Target, a DUF1883 domain-containing protein from Morganellaceae: MPSVSHVLTREYLESETTLSITCSHQTNVLVMDDENYAAFKNDEPYDWIGGFSSVFPVRITVSTPGYWNIVFSLPDTLSSSEFDYVINKR

Starting design, a 74-residue minibinder: MIFRISENYEVFPRKLKKKGKLYVEFNFYKKDVPEEDYAQYNFGSRVALPLNATEKEIKKAAKKAYKKVKKKVQ

Co-folded model of the target and the binder:
């Protein structure tokens, strides 16, 4: 079975970076490291920061520097080509 | 079902059956935060459990997942 439809952007973030995220549609906005993203893609157990949001901008702060995966988990009825987002870092 | 997992957090477990296995998705919500700030303080975990997992076993798994992931949240 294919994984949940999603849009991914992978960002290097400094410690204590706050992401300000705005999306064109209500969606799950999930932030996870590479290990958890691999598990997400493989339908294995995984952990995340964030969750479903109907109000934007969403602000998420990471405490550990490094590469983070920002995953927008889309409903089955929404194509990734119809989804837009903007991320600002602070 | 929603229950208190700590002084400041509630958890909403959601059961998912895939490929003959039970996965439980735990969404941890910080109490008394404005809706626009939910994502800043919230987090989650999807775990695998036996198909016959009881409510008690699910709550135990929720506590374990909470302790693991809470460390990653500001």
């Amino acid at each position: 079975m294919p994984s949940v439809s999603h849009v991914l952007t992978r960002e290097y973030l400094e410690s204590e970076t706050t992401l300000s995220i705005t999306c064109s549609h209500q969606t799950n906005v999930l932030v996870m490291d590479d290990e958890n993203y691999a598990a997400f893609k493989n339908d294995e157990p995984y952990d995340w920061i964030g969750g479903f949001s109907s109000v934007f901008p969403v602000r998420i702060t990471v405490s550990t520097p490094g590469y983070w995966n920002i995953v927008f988990s889309l409903p089955d009825t929404l194509s990734s080509s119809e989804f837009d987002y903007v991320i600002n870092k602070r | 079902m929603i229950f208190r997992i700590s002084e400041n957090y509630e958890v909403f477990p959601r059961k998912l059956k895939k490929k003959g296995k039970l996965y439980v998705e735990f969404n941890f919500y910080k109490k008394d935060v404005p809706e626009e700030d939910y994502a800043q303080y919230n987090f989650g975990s999807r775990v695998a459990l036996p198909l016959n997992a009881t409510e008690k076993e699910i709550k135990k798994a929720a506590k374990k997942a909470y302790k693991k992931v809470k460390k990653k949240v500001q």

The site centres on a target strand running from Tyr46 to Ile49, which pairs with the binder's fourth strand through backbone hydrogen bonds. Around it lie the target's acidic Asp43 and Asp47, basic Arg59, and nonpolar Val55, Val58 and Ile60. All structures and binding effects described here are computed, not measured.

Each substitution is made in the binder and judged against the running best, initially the starting design.

## Position 23

What happens with phenylalanine in place of Tyr23, on the third strand? Predicted binding is essentially unchanged. Either ring rests against target Pro45, so the hydroxyl seems dispensable, although binder Ala39 loses contact with target Ile60.

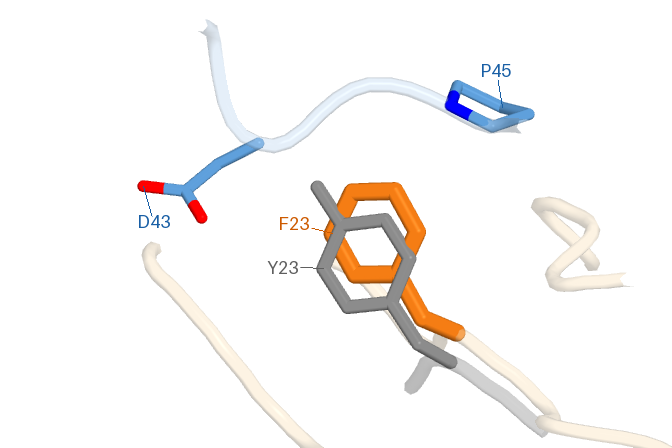
Phenylalanine (orange) in place of Tyr23 (gray), with target Asp43 and Pro45 (blue). Each close-up shows one of several predicted models, with close polar atoms joined by dashes; a bond that most other predictions lack is treated as absent in the text.

## Position 39

How does glycine in place of Ala39, in the first helix, fare? It is predicted to be tolerated. Alanine's methyl group lies against target Val58 and Ile60, which glycine only grazes, suggesting that this small contact contributes little.

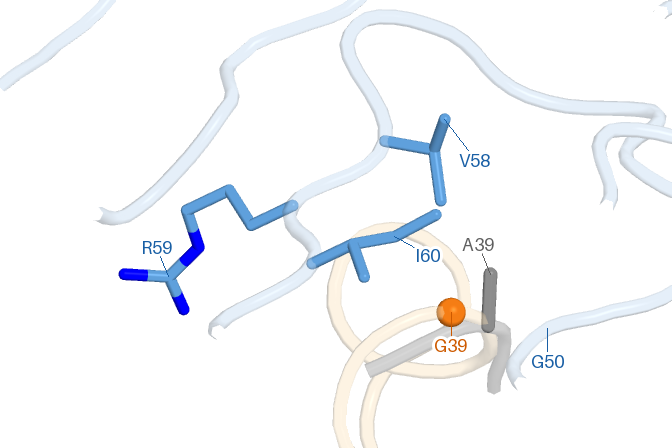
Glycine in place of Ala39, with target Val58, Arg59 and Ile60.

## Position 72

What about leucine in place of Lys72, near the binder's C-terminus? Predicted affinity holds steady. Lysine only brushes the target here, including Asp33 and Asp47, while leucine makes a nonpolar contact with target Ile49 to no evident advantage.

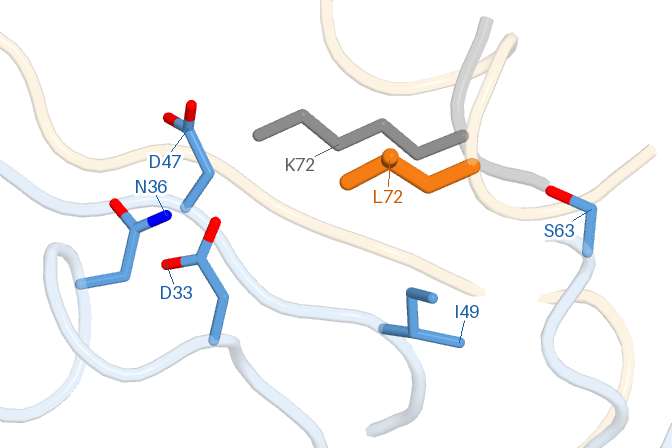
Leucine in place of Lys72, with target Asp33, Asp47 and Ile49.

## Position 19

Does arginine in place of Lys19, in a loop, change anything? The substitution is predicted to be harmless but no help. Lysine has no stable partner, whereas arginine forms a salt bridge to target Asp43 and a hydrogen bond to its backbone. Exposed charge pairs often gain little over contact with water, which may apply here.

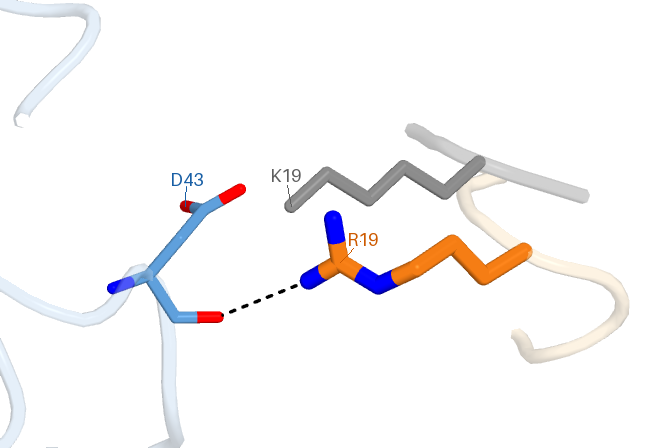
Arginine in place of Lys19, with target Asp43.

## Position 40

What does leucine in place of Gln40, in the first helix, do? Predicted binding stays about level. Leucine keeps the backbone hydrogen bond to target Arg59 and adds side-chain contact with Arg59 and Ile60. Binder Lys72 gains a hydrogen bond to target Ser63, but binder Ala39 leaves target Val58. The starting design remains the running best.

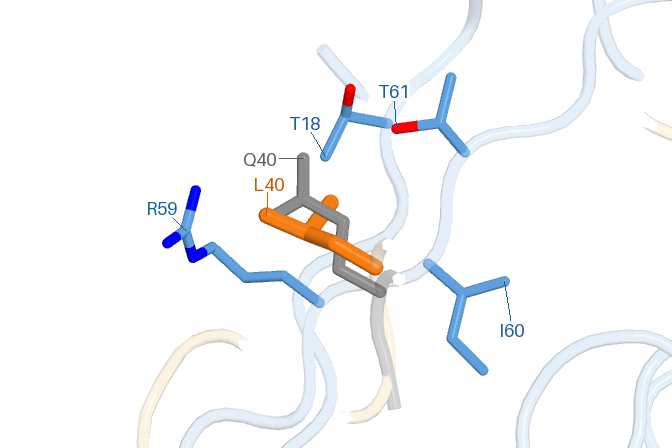
Leucine in place of Gln40, with target Arg59, Ile60 and Thr61.

## Positions 23, 47 and 74

What follows from combining arginine in place of Tyr23, isoleucine in place of Val47 and tryptophan in place of Gln74? Predicted affinity increases, and this mutant becomes the running best.

Arg23 trades tyrosine's contact with target Pro45 for a salt bridge and a hydrogen bond to target Asp43, while binder Lys18 loses its own bridge there. Binder Ile47, on the fourth strand, skims target Pro45 just as valine does.

At the C-terminus, glutamine hydrogen bonds to target Glu16 and touches Ser63. Tryptophan instead lies against target Asp47, Trp48, Ile49 and Trp68, and its backbone hydrogen bonds to those of Ser63 and Thr64. Binder Phe43 also meets target Ile49. A broad aromatic ring plausibly suits this largely nonpolar patch, but the combined result cannot credit any single substitution.

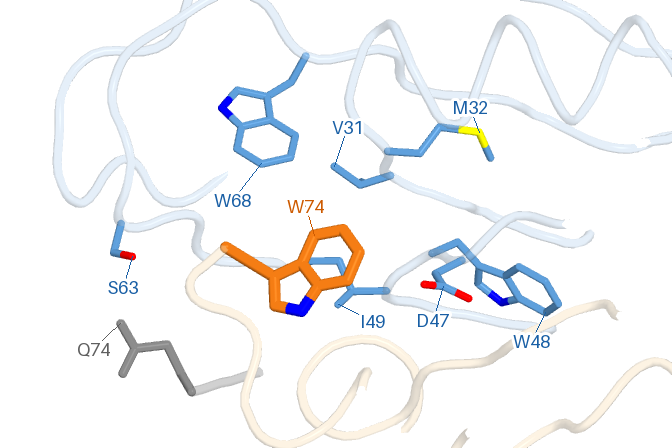
Tryptophan in place of Gln74, with target Asp47, Trp48, Ile49 and Trp68, the old binder overlaid on the new pose.

## Position 39 revisited

In this background, what does glycine in place of Ala39 do? Again it is predicted to be tolerated. Close contact with target Val58 and Ile60 goes, while binder Gln40 recovers a backbone hydrogen bond to target Arg59 that the running best lacks.

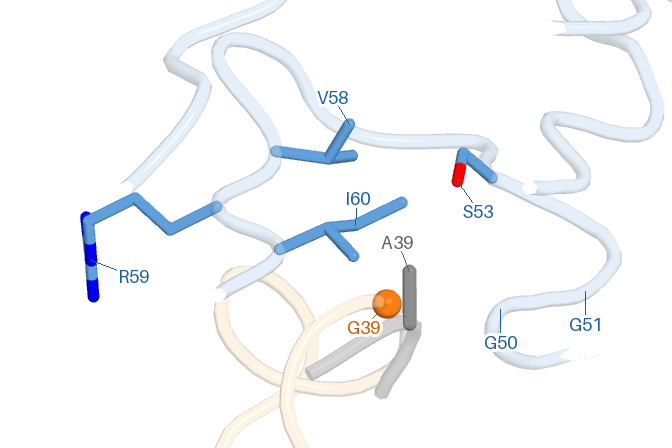
Glycine in place of Ala39, with target Gly50, Val58, Arg59 and Ile60.

## Position 37

How does serine in place of Asp37, in the first helix, affect binding? Predicted affinity hardly moves. The salt bridge to target Arg59 disappears, as do the contacts of binder Glu35 with target Val55 and binder Ala39 with target Ile60. That charge pair appears nonessential.

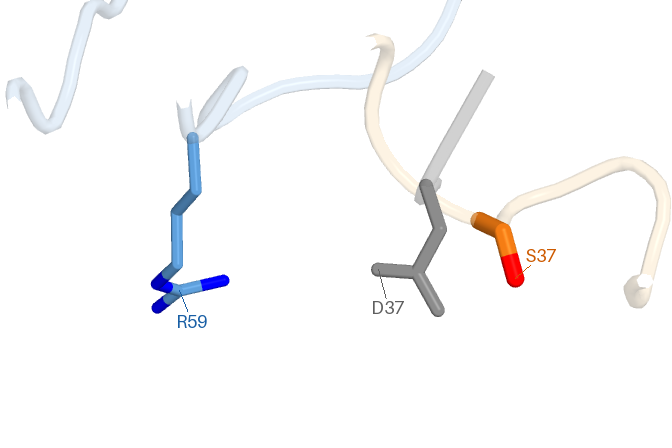
Serine in place of Asp37, with target Arg59.

## Position 42

And valine in place of Asn42, in the loop before the fourth strand? It is predicted to impair binding and is not kept. Valine preserves the backbone hydrogen bond to target Gly50 and also presses against that residue. Despite some new contacts elsewhere, binder Ala39, Phe43 and Trp74 lose their hold on target Ile60, Ile49 and Asp47, respectively. A side chain branched so near the backbone may suit this loop poorly and shift its neighbours.

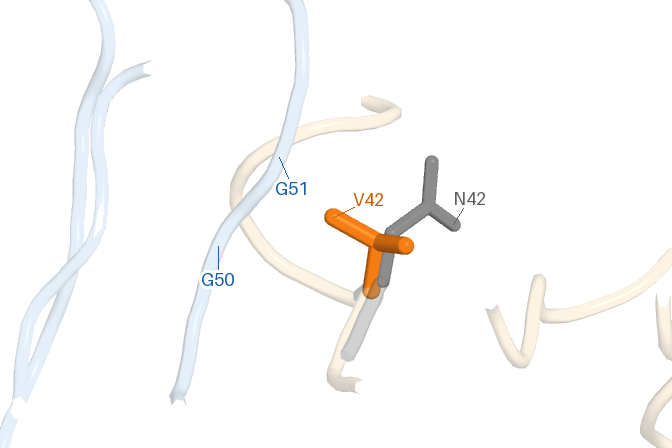
Valine in place of Asn42, with target Gly50 and Gly51.

## Position 44

What comes of alanine in place of Gly44, on the fourth strand? Predicted binding is much weaker, so glycine stays. The backbone hydrogen bond to target Trp48 survives, and the new methyl group meets that residue. However, binder Arg23 loses its salt bridge to target Asp43, and binder Trp74 its hydrogen bond to target Thr64. There is probably too little room here for a side chain without displacing the binder.

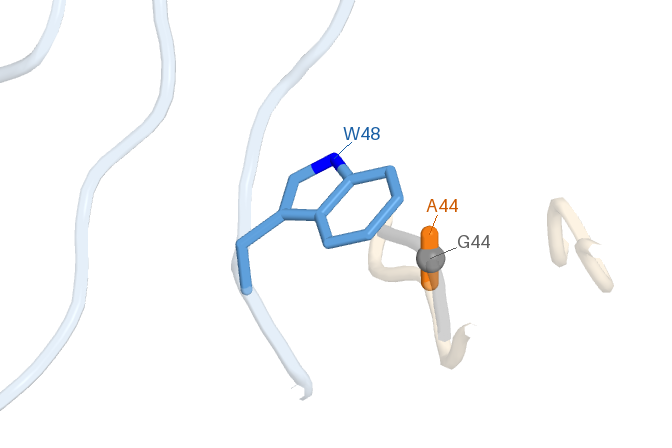
Alanine in place of Gly44, with target Trp48.

## Position 36

Does a charge reversal in the first helix, arginine in place of Glu36, matter? It is predicted to be harmless. Both side chains merely skim target Pro57, so charge seems unimportant here. Binder Gln40 regains its backbone hydrogen bond to target Arg59, with no apparent benefit.

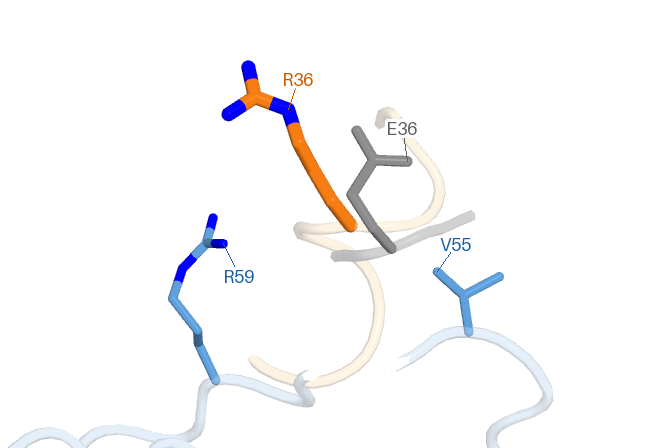
Arginine in place of Glu36, with target Val55 and Arg59.

## Position 40 revisited

What does leucine in place of Gln40 do now? It is predicted to improve binding, and the mutant becomes the running best. Glutamine scarcely reaches target Arg59 in this background, whereas leucine restores the backbone hydrogen bond and nestles against target Arg59 and Ile60.

Other mutants recover that bond without benefit, so nonpolar contact with Ile60 and the hydrocarbon stem of Arg59 probably contributes. Yet the same contacts bring no gain in the starting design, so the advantage seems to depend on the surrounding interface.

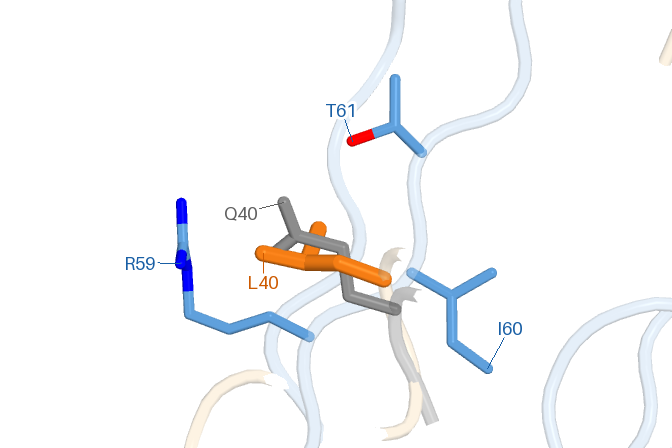
Leucine in place of Gln40, with target Arg59, Ile60 and Thr61.

## Position 69

How does isoleucine in place of Val69, in the second helix, compare? Predicted binding is about the same. Either side chain sits against target Asp47. Binder Lys72, which forms a salt bridge to Asp47 in the running best, switches to target Asp33.

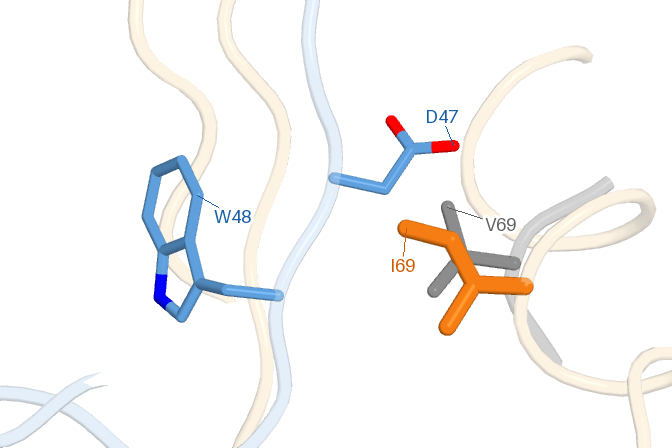
Isoleucine in place of Val69, with target Asp47 and Trp48.

## Position 72 revisited

What is the effect here of leucine in place of Lys72? Predicted affinity decreases sharply, and lysine is retained. Leucine touches target Ile49 and makes a backbone hydrogen bond to Ser63, but cannot form the salt bridge to Asp47. Binder Trp74 loses contact with target Asp47 and Trp48, and binder Phe43 with target Ile49, which gains elsewhere evidently fail to offset.

The starting design, which tolerates this substitution, has neither that salt bridge nor Trp74. Lysine may therefore matter once it pairs with a target aspartate and has a tryptophan nearby to keep seated.

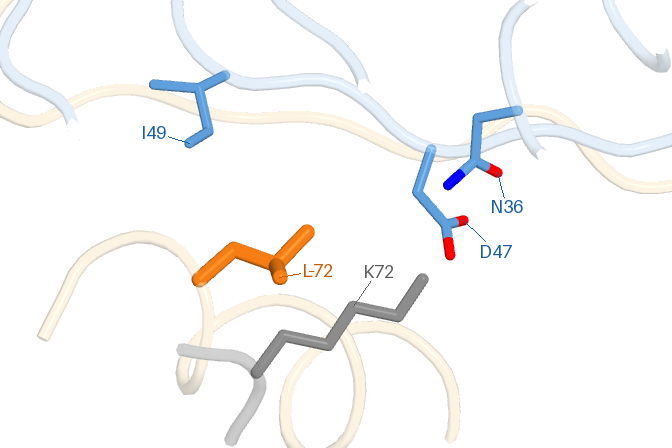
Leucine in place of Lys72, with target Asn36, Asp47 and Ile49.

## Position 19 revisited

Does arginine in place of Lys19 matter in this setting? Predicted affinity is again little changed. Lysine brushes target Met1 and arginine finds no lasting partner, consistent with a peripheral position.

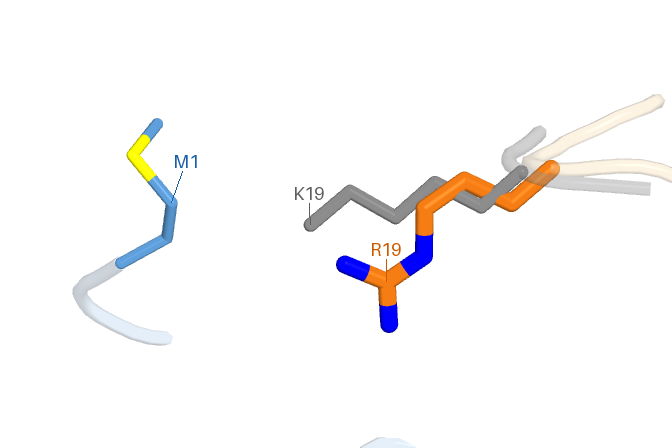
Arginine in place of Lys19, with target Met1.

## Position 74

What happens with leucine in place of Trp74? The substitution is predicted to be damaging and is dropped. Leucine keeps none of tryptophan's contacts with target Asp47, Trp48, Ile49 and Trp68, nor the backbone bonds to Ser63 and Thr64. Binder Val73 replaces Phe43 against target Ile49. Being nonpolar is apparently not enough, and the large, flat ring seems to anchor this end of the chain.

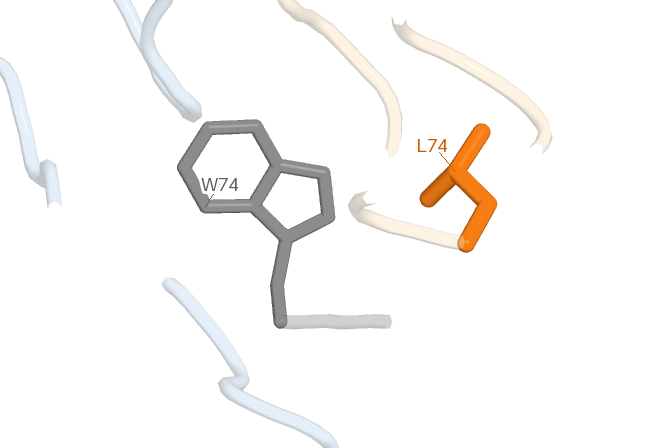
Leucine in place of Trp74, the old binder overlaid on the new pose, with no target residue near enough to draw.

## Position 16

What about glutamate in place of Leu16, on the second strand? It is predicted to be tolerated. Neither residue engages the target, and a renewed salt bridge between binder Lys18 and target Asp43 makes no evident difference.

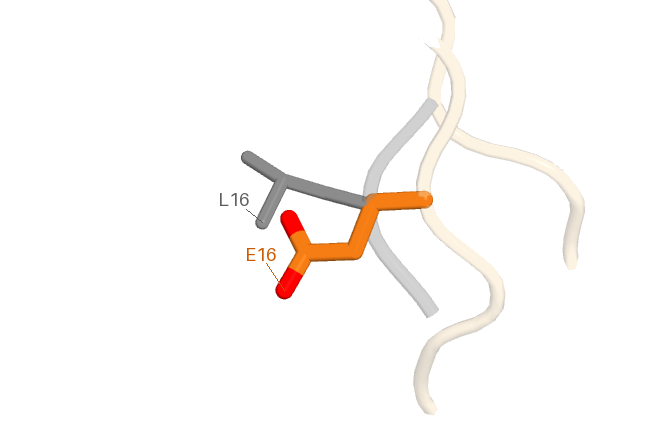
Glutamate in place of Leu16, with no target residue near enough to draw.

## Positions 19, 39 and 72

How do arginine in place of Lys19, glycine in place of Ala39 and leucine in place of Lys72 act together? Predicted binding is far weaker, so none is kept. Arg19 has no partner, Gly39 loosens the contact with target Ile60, and Leu72 forfeits the salt bridge to target Asp47. Binder Arg23 loses its bridge to target Asp43, while binder Phe43 and Trp74 leave target Ile49 and Asp47.

Each substitution is tolerated alone in the starting design. Leu72 is the likeliest cause, since by itself it is predicted to be very harmful in this running best.

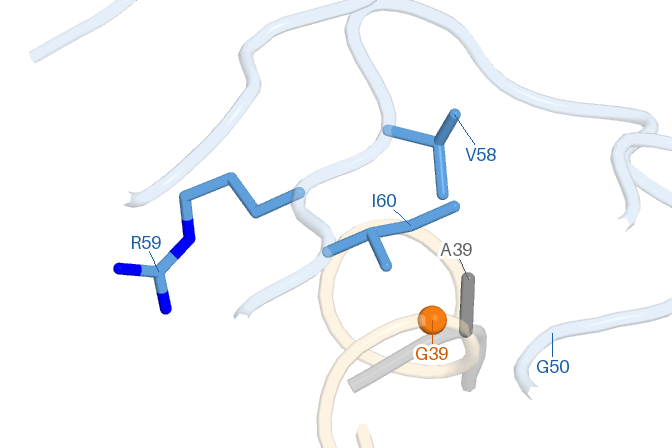
Glycine in place of Ala39 in the combined mutant, with target Val58, Arg59 and Ile60.

## Position 27

Does aspartate in place of Asn27, on the third strand, make a difference? Predicted affinity stays much as it is. Both residues only graze target Trp48, so the added charge probably goes unfelt.

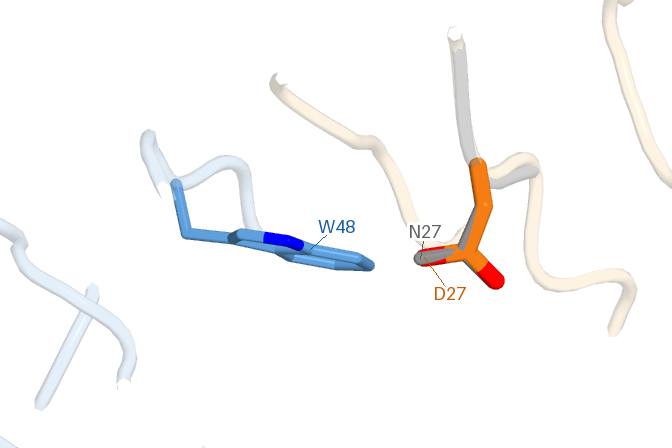
Aspartate in place of Asn27, with target Trp48.

## What the target asks of a binder

The best design overall carries Arg23, Leu40, Ile47 and Trp74, and is predicted to bind more strongly than the starting design.

Its sequence: MIFRISENYEVFPRKLKKKGKLRVEFNFYKKDVPEEDYALYNFGSRIALPLNATEKEIKKAAKKAYKKVKKKVW

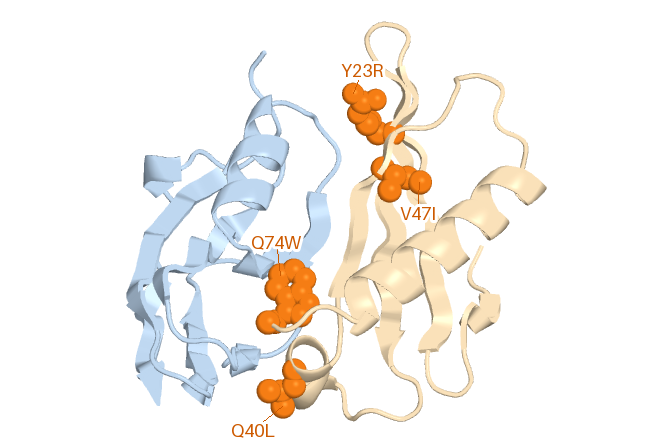
The final complex, with the target pale blue, the binder pale orange and side chains that differ from the start as orange spheres.

The predictions favor close backbone pairing of binder residues 42, 44 and 46 with target Gly50, Trp48 and Tyr46, with glycine at 44 and asparagine over valine at 42. At the C-terminus they favor a large aromatic residue, Trp74, against target Trp48, Ile49 and Trp68, together with a positive Lys72 near target Asp47. In that setting, a nonpolar Leu40 suits target Arg59 and Ile60. Binder Arg23 complements target Asp43, though its individual contribution is untested.

Binder positions 16, 19, 27, 36, 37, 39 and 69 tolerate the single substitutions tried, and extra salt bridges at the rim bring little predicted gain. The predictions argue against crowding the paired strands, exchanging Trp74 for a smaller aliphatic residue, or putting leucine at 72 once that tryptophan is present.